Engineer: A tryptophan sits on a strand of our target, a bacterial MmcQ/YjbR family DNA-binding protein, and both helices of the starting minibinder touch it.

The target is: MKSATLRTYALSLPEVTEQPHHHSGSFRVRGKIFVTIPPGQTHIHLFVSEEQREQALAMYPEFTEKLLWGGKVVGLRLALASAPAAVAKQLVRQAWGNKAPKALLASDAGGDW

The starting binder is: QRRRRTRREEREFERNERAFAREQARARREYLRLLRQGRAPISREEFERYLGWQWEVFYDYFN

Analyst: Every structure and binding outcome here is computed, not measured.

Engineer: What about changing the binder's tryptophan 53 to threonine and valine 57 to alanine?

Analyst: Both sit in the second helix. Trp53 hydrogen-bonds to target Gln19 and covers Ser24, Gly25, Ser26 and Ile33, while Val57 meets target Ile33, Phe47 and Trp69. The candidate is predicted to bind worse. Ala57 keeps its partners, but Thr53 only grazes the surface, and binder Asp60 loses its salt bridge to target Lys99. The smaller side chains probably underfill the site.

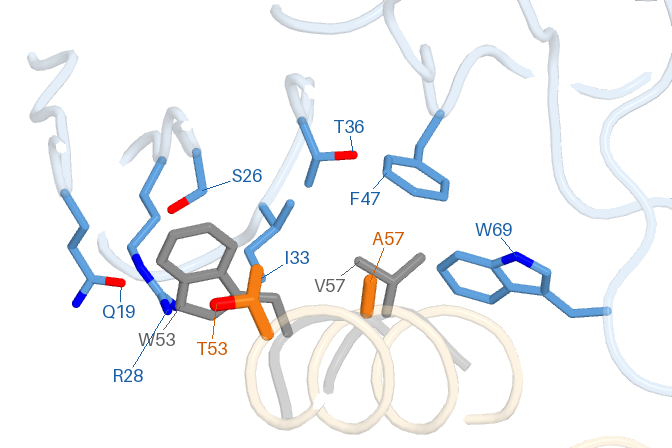
Tryptophan 53 to threonine and valine 57 to alanine, old side chains gray and new orange, with target Gln19, Ile33 and Trp69 in blue. In every panel, a dashed line is a polar contact in that particular model; the description keeps to bonds found in a majority of the models.

Engineer: And glutamine 54 to methionine with valine 57 to alanine?

Analyst: Gln54, like Val57, lies against target Trp69. The calculation strongly disfavors the pair and finds no reliable binding arrangement.

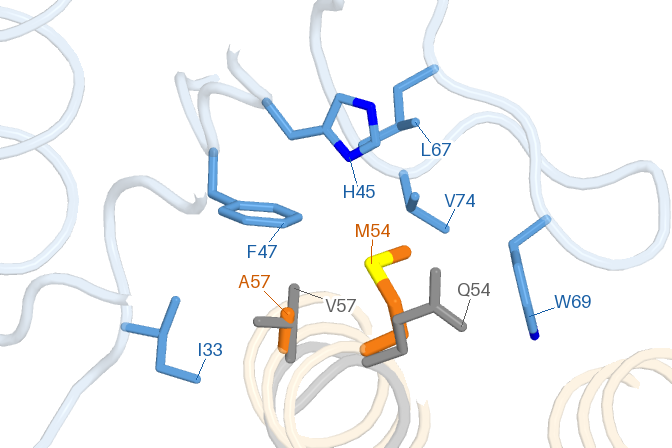
Glutamine 54 to methionine and valine 57 to alanine, near target Phe47 and Trp69.

Engineer: Glutamine 54 to methionine with phenylalanine 62 to arginine?

Analyst: Phe62, near the binder's end, touches target Lys72. This is computed to be very unfavorable, with no dependable placement. Arginine might repel the lysine, but its effect isn't isolated.

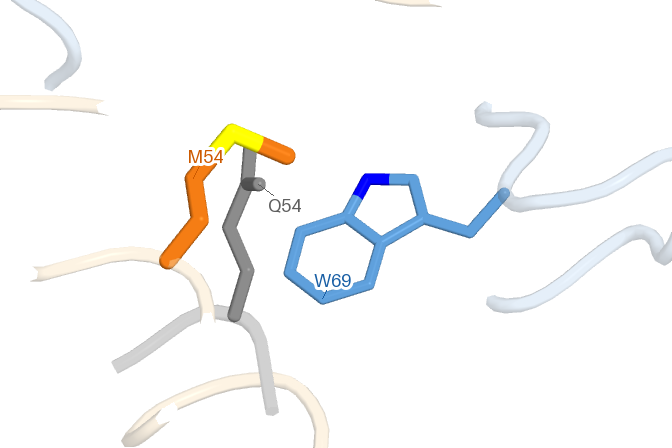
Glutamine 54 to methionine beside target Trp69.

Engineer: Isoleucine 42 to histidine and valine 57 to isoleucine?

Analyst: Ile42, in the binder's loop, rests on target His23 and Pro39, while Val57 occupies its hydrophobic patch. Predicted binding is far worse, and the complex is too uncertain to explain why.

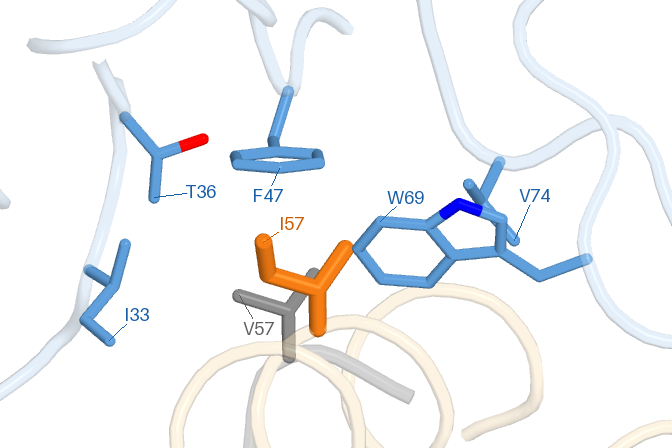
Valine 57 to isoleucine, overlaid on the earlier pose by target Ile33, Phe47 and Trp69.

Engineer: How about leucine 35 to tyrosine and tyrosine 50 to phenylalanine?

Analyst: Leu35, in the first helix, has no consistent target contact. Tyr50, in the second, lies on target Pro38 and Pro39. This candidate is predicted to bind better and becomes the current lead. Phe50 keeps both prolines, and Tyr35 gains no steady partner. A less polar ring may suit the prolines, but the contacts don't reveal which change helps.

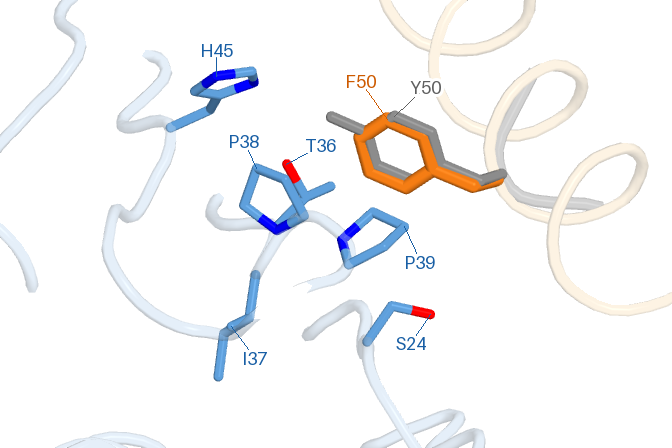
Tyrosine 50 to phenylalanine beside target Pro38 and Pro39.

Engineer: From that lead, arginine 49 to histidine and glutamine 54 to isoleucine?

Analyst: Arg49 hydrogen-bonds to target His21, and Gln54 touches target Trp69. The pair is strongly disfavored. The binder sits differently, with His49 reaching target His21, His22, Thr36 and both prolines, and Ile54 adding target Val74. These contacts apparently don't compensate for the shift.

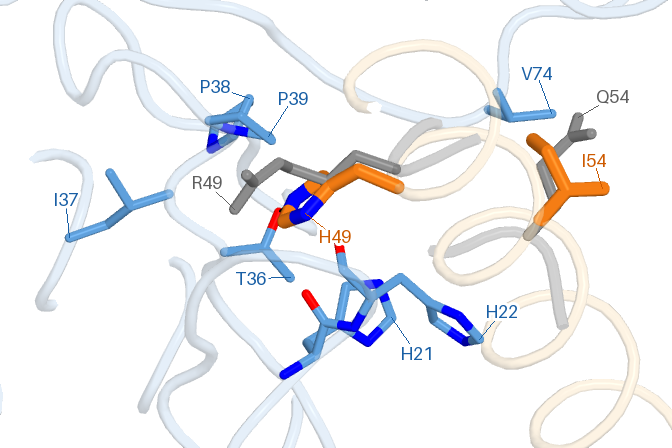
Arginine 49 to histidine and glutamine 54 to isoleucine near target His21, Thr36 and Val74, with the old binder overlaid on the new pose.

Engineer: Phenylalanine 50 to tryptophan alone?

Analyst: That replaces the ring on the target's prolines, and is computed to be unfavorable. Trp50 keeps them and adds target Thr36, Ile37 and His45, so it touches more but may be too bulky to sit comfortably.

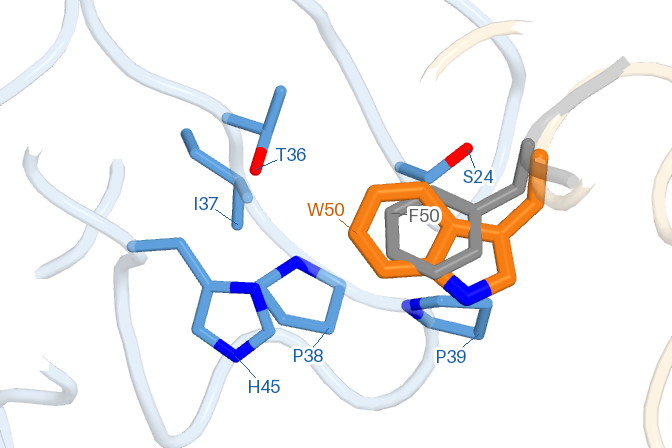
Phenylalanine 50 to tryptophan among target Thr36, Pro38, Pro39 and His45.

Engineer: Glutamate 46 to serine with glutamine 54 to methionine?

Analyst: Glu46 touches target His21 and hydrogen-bonds to His23 and the His22 backbone, while Gln54 meets target Trp69. The candidate is predicted to bind much worse and has no trustworthy placement. Serine may be too short for those bonds, though methionine could also be responsible.

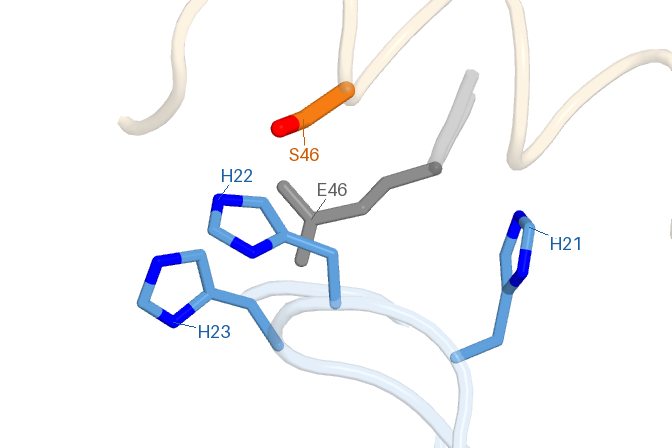
Glutamate 46 to serine beside target His21, His22 and His23.

Engineer: Glutamate 56 to tryptophan and phenylalanine 62 to aspartate?

Analyst: Glu56 forms a salt bridge with target Arg28 and touches Ile33. Phe62 leans on target Lys72. The calculation heavily disfavors this and leaves the arrangement unresolved, perhaps because a charge pair and a ring contact vanish together.

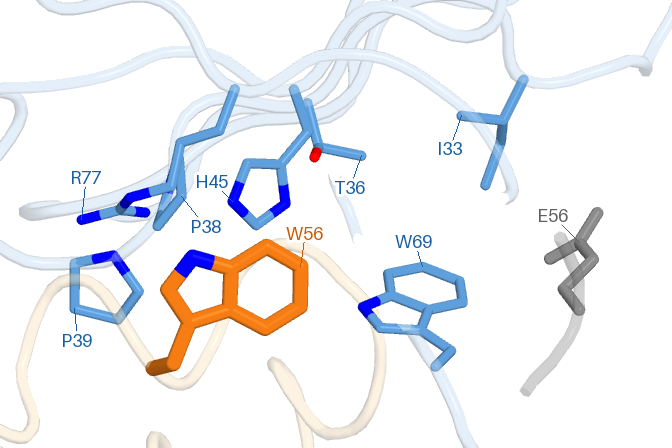
Glutamate 56 to tryptophan, overlaid on the earlier pose with target Ile33 and Trp69.

Engineer: Glutamate 12 to methionine and glutamate 46 to isoleucine?

Analyst: Glu12, in the first helix, has no steady partner, whereas Glu46 bonds to the target's histidine loop. Predicted binding is far worse, with no credible complex. Isoleucine's side chain cannot make those hydrogen bonds, a plausible cause.

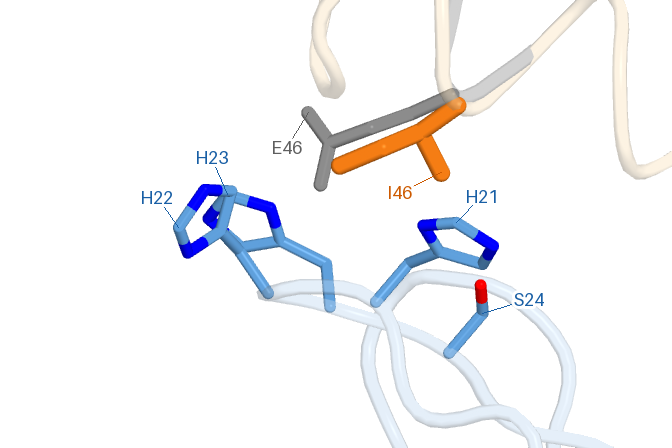
Glutamate 46 to isoleucine, overlaid on the earlier pose by target His21 through Ser24.

Engineer: Phenylalanine 50 to leucine and valine 57 to methionine?

Analyst: Phe50 covers the target's prolines, and Val57 meets target Ile33, Phe47 and Trp69. This is computed to be highly unfavorable, and the binder's position is uncertain. Both replacements are hydrophobic, so shape probably matters too.

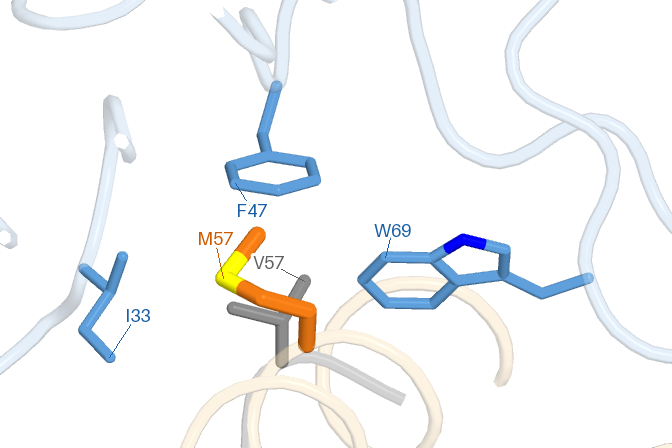
Valine 57 to methionine, overlaid on the earlier pose by target Ile33, Phe47 and Trp69.

Engineer: Phenylalanine 50 to asparagine with phenylalanine 58 to tyrosine?

Analyst: These rings touch the target's prolines and Trp69, respectively. The candidate is strongly disfavored, without a convincing docked structure. Added polarity may suit those nonpolar surfaces poorly.

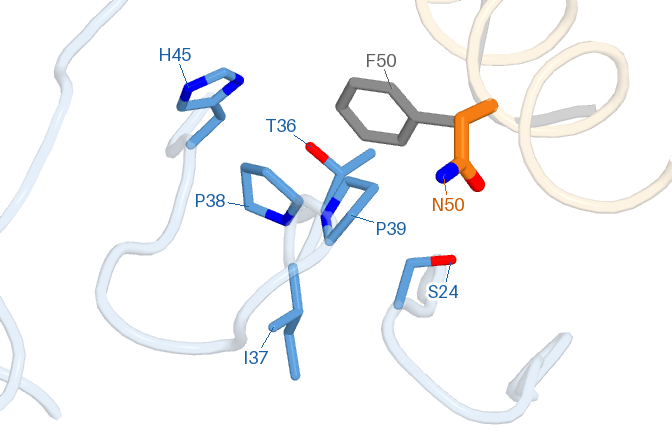
Phenylalanine 50 to asparagine, overlaid on the earlier pose by target Pro38 and Pro39.

Engineer: Glutamine 54 to methionine and phenylalanine 58 to methionine?

Analyst: Both original residues lie against target Trp69. The pair is predicted to bind far worse. No reliable arrangement emerges, but flexible chains might hold that tryptophan less well.

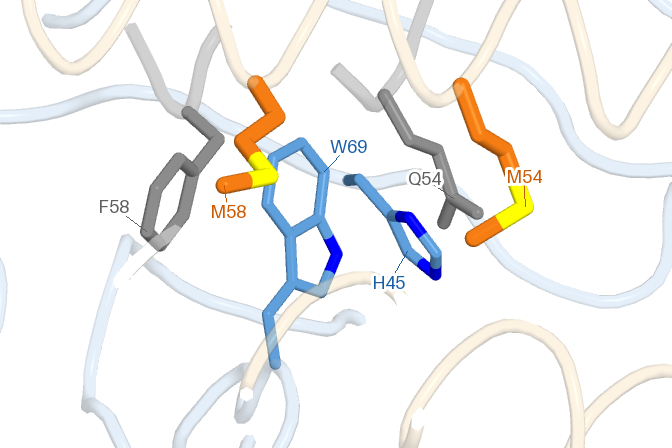
Glutamine 54 and phenylalanine 58 to methionine, near target His45 and Trp69.

Engineer: Proline 41 to threonine and tyrosine 61 to phenylalanine?

Analyst: Pro41, in the loop, has no steady contact. Tyr61 touches target Lys72 and Val74 and hydrogen-bonds to the Val73 backbone. The calculation favors this candidate, making it the current lead. Phe61 keeps the packing without the bond, Thr41 brushes target His23, and binder Arg49 lets go of target His21. The hydroxyl seems dispensable, though the gain could come from either change.

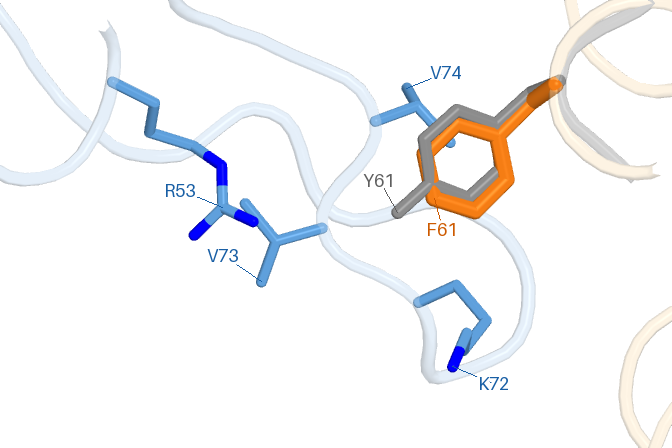
Tyrosine 61 to phenylalanine beside target Lys72, Val73 and Val74.

Engineer: On that lead, asparagine 16 to phenylalanine and phenylalanine 50 to tyrosine?

Analyst: Asn16, in the first helix, hydrogen-bonds to the target's Gly70 backbone and touches Lys72. Phe50 still covers the prolines. Predicted binding is about the same, so the lead stays. Phe16 meets target Gly71 and Lys72, Tyr50 keeps the prolines, and binder Glu46 gains hydrogen bonds to target His23 and Ser24. The changes could be neutral or cancel out.

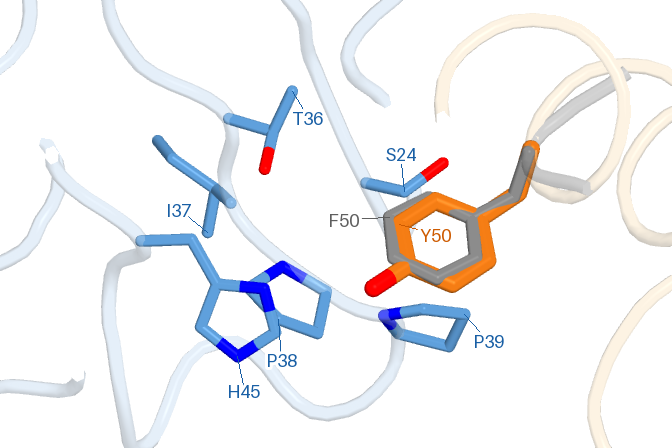
Phenylalanine 50 to tyrosine beside target Pro38 and Pro39.

Engineer: Glutamate 12 to leucine and asparagine 16 to tyrosine?

Analyst: In this lead Glu12 forms a salt bridge with target Lys72, which Asn16 also touches. The pair is computed to be very unfavorable, with no dependable placement. Losing the bridge may contribute, as might the tyrosine.

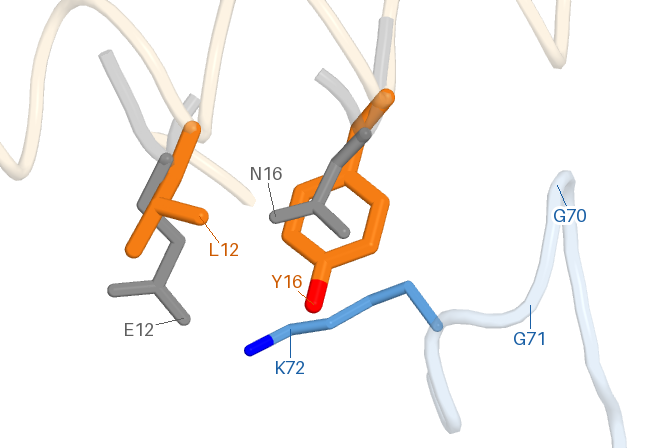
Glutamate 12 to leucine and asparagine 16 to tyrosine, near target Gly70, Gly71 and Lys72.

Engineer: Asparagine 16 to valine alone?

Analyst: That replaces the side chain bonded to target Gly70. The candidate is predicted to bind better and becomes the current lead. Val16 rests against Gly70, while binder Glu46 and Arg49 pick up contacts with target His21. A compact nonpolar group may fit the glycine loop well and subtly reseat the binder.

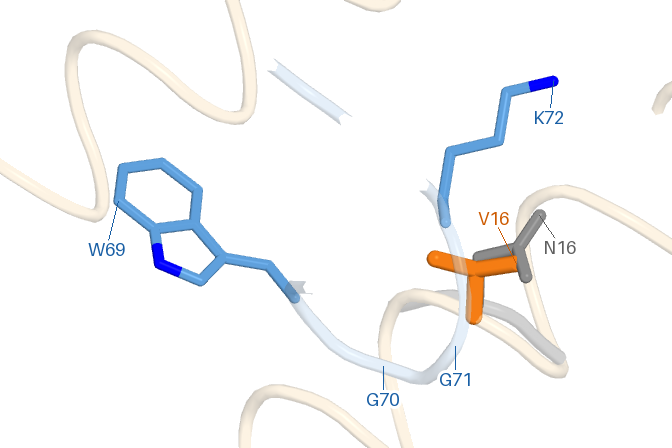
Asparagine 16 to valine beside target Trp69, Gly70, Gly71 and Lys72.

Engineer: Which design is best overall?

Analyst: That one, with a confidently modelled interface and far better predicted binding than the start. It carries Val16, Tyr35, Thr41, Phe50 and Phe61.

Its sequence is: QRRRRTRREEREFERVERAFAREQARARREYLRLYRQGRATISREEFERFLGWQWEVFYDFFN

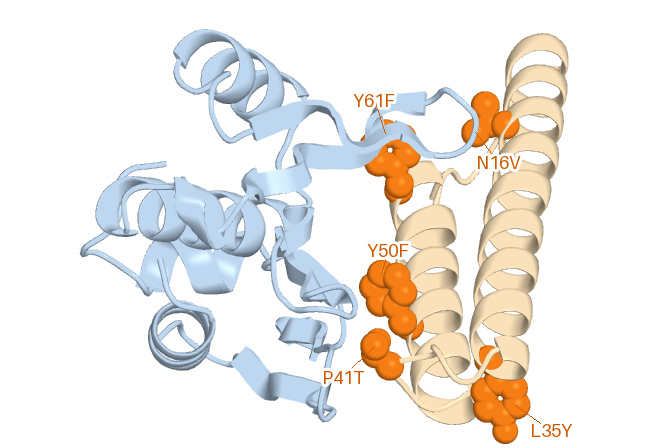
The final complex, with the target pale blue, the binder pale orange and side chains that differ from the start as orange spheres.

Engineer: So what does this target want?

Analyst: The predictions favor a closely fitted, largely hydrophobic face on the binder's second helix. Phe50 covers target Pro38 and Pro39, the large Trp53 ring spans target Gln19, Ser26 and Ile33, and compact Val57 meets target Ile33, Phe47 and Trp69. Binder Phe20, Gln54 and Phe58 also surround that tryptophan. Rings at binder positions 61 and 62 lie along target Lys72, and a small nonpolar Val16 suits target Gly70.

The favored design also keeps polar anchors: binder Glu46 and Arg49 at the histidine loop, Glu56 opposite target Arg28, and Asp60 opposite target Lys32 and Lys99.

The calculations argue against tryptophan at binder position 50, and for caution in replacing Glu46, Gln54, Val57, Phe58 or Phe62. Every candidate altering one of those five is disfavored, although each carries a second change that may share the blame.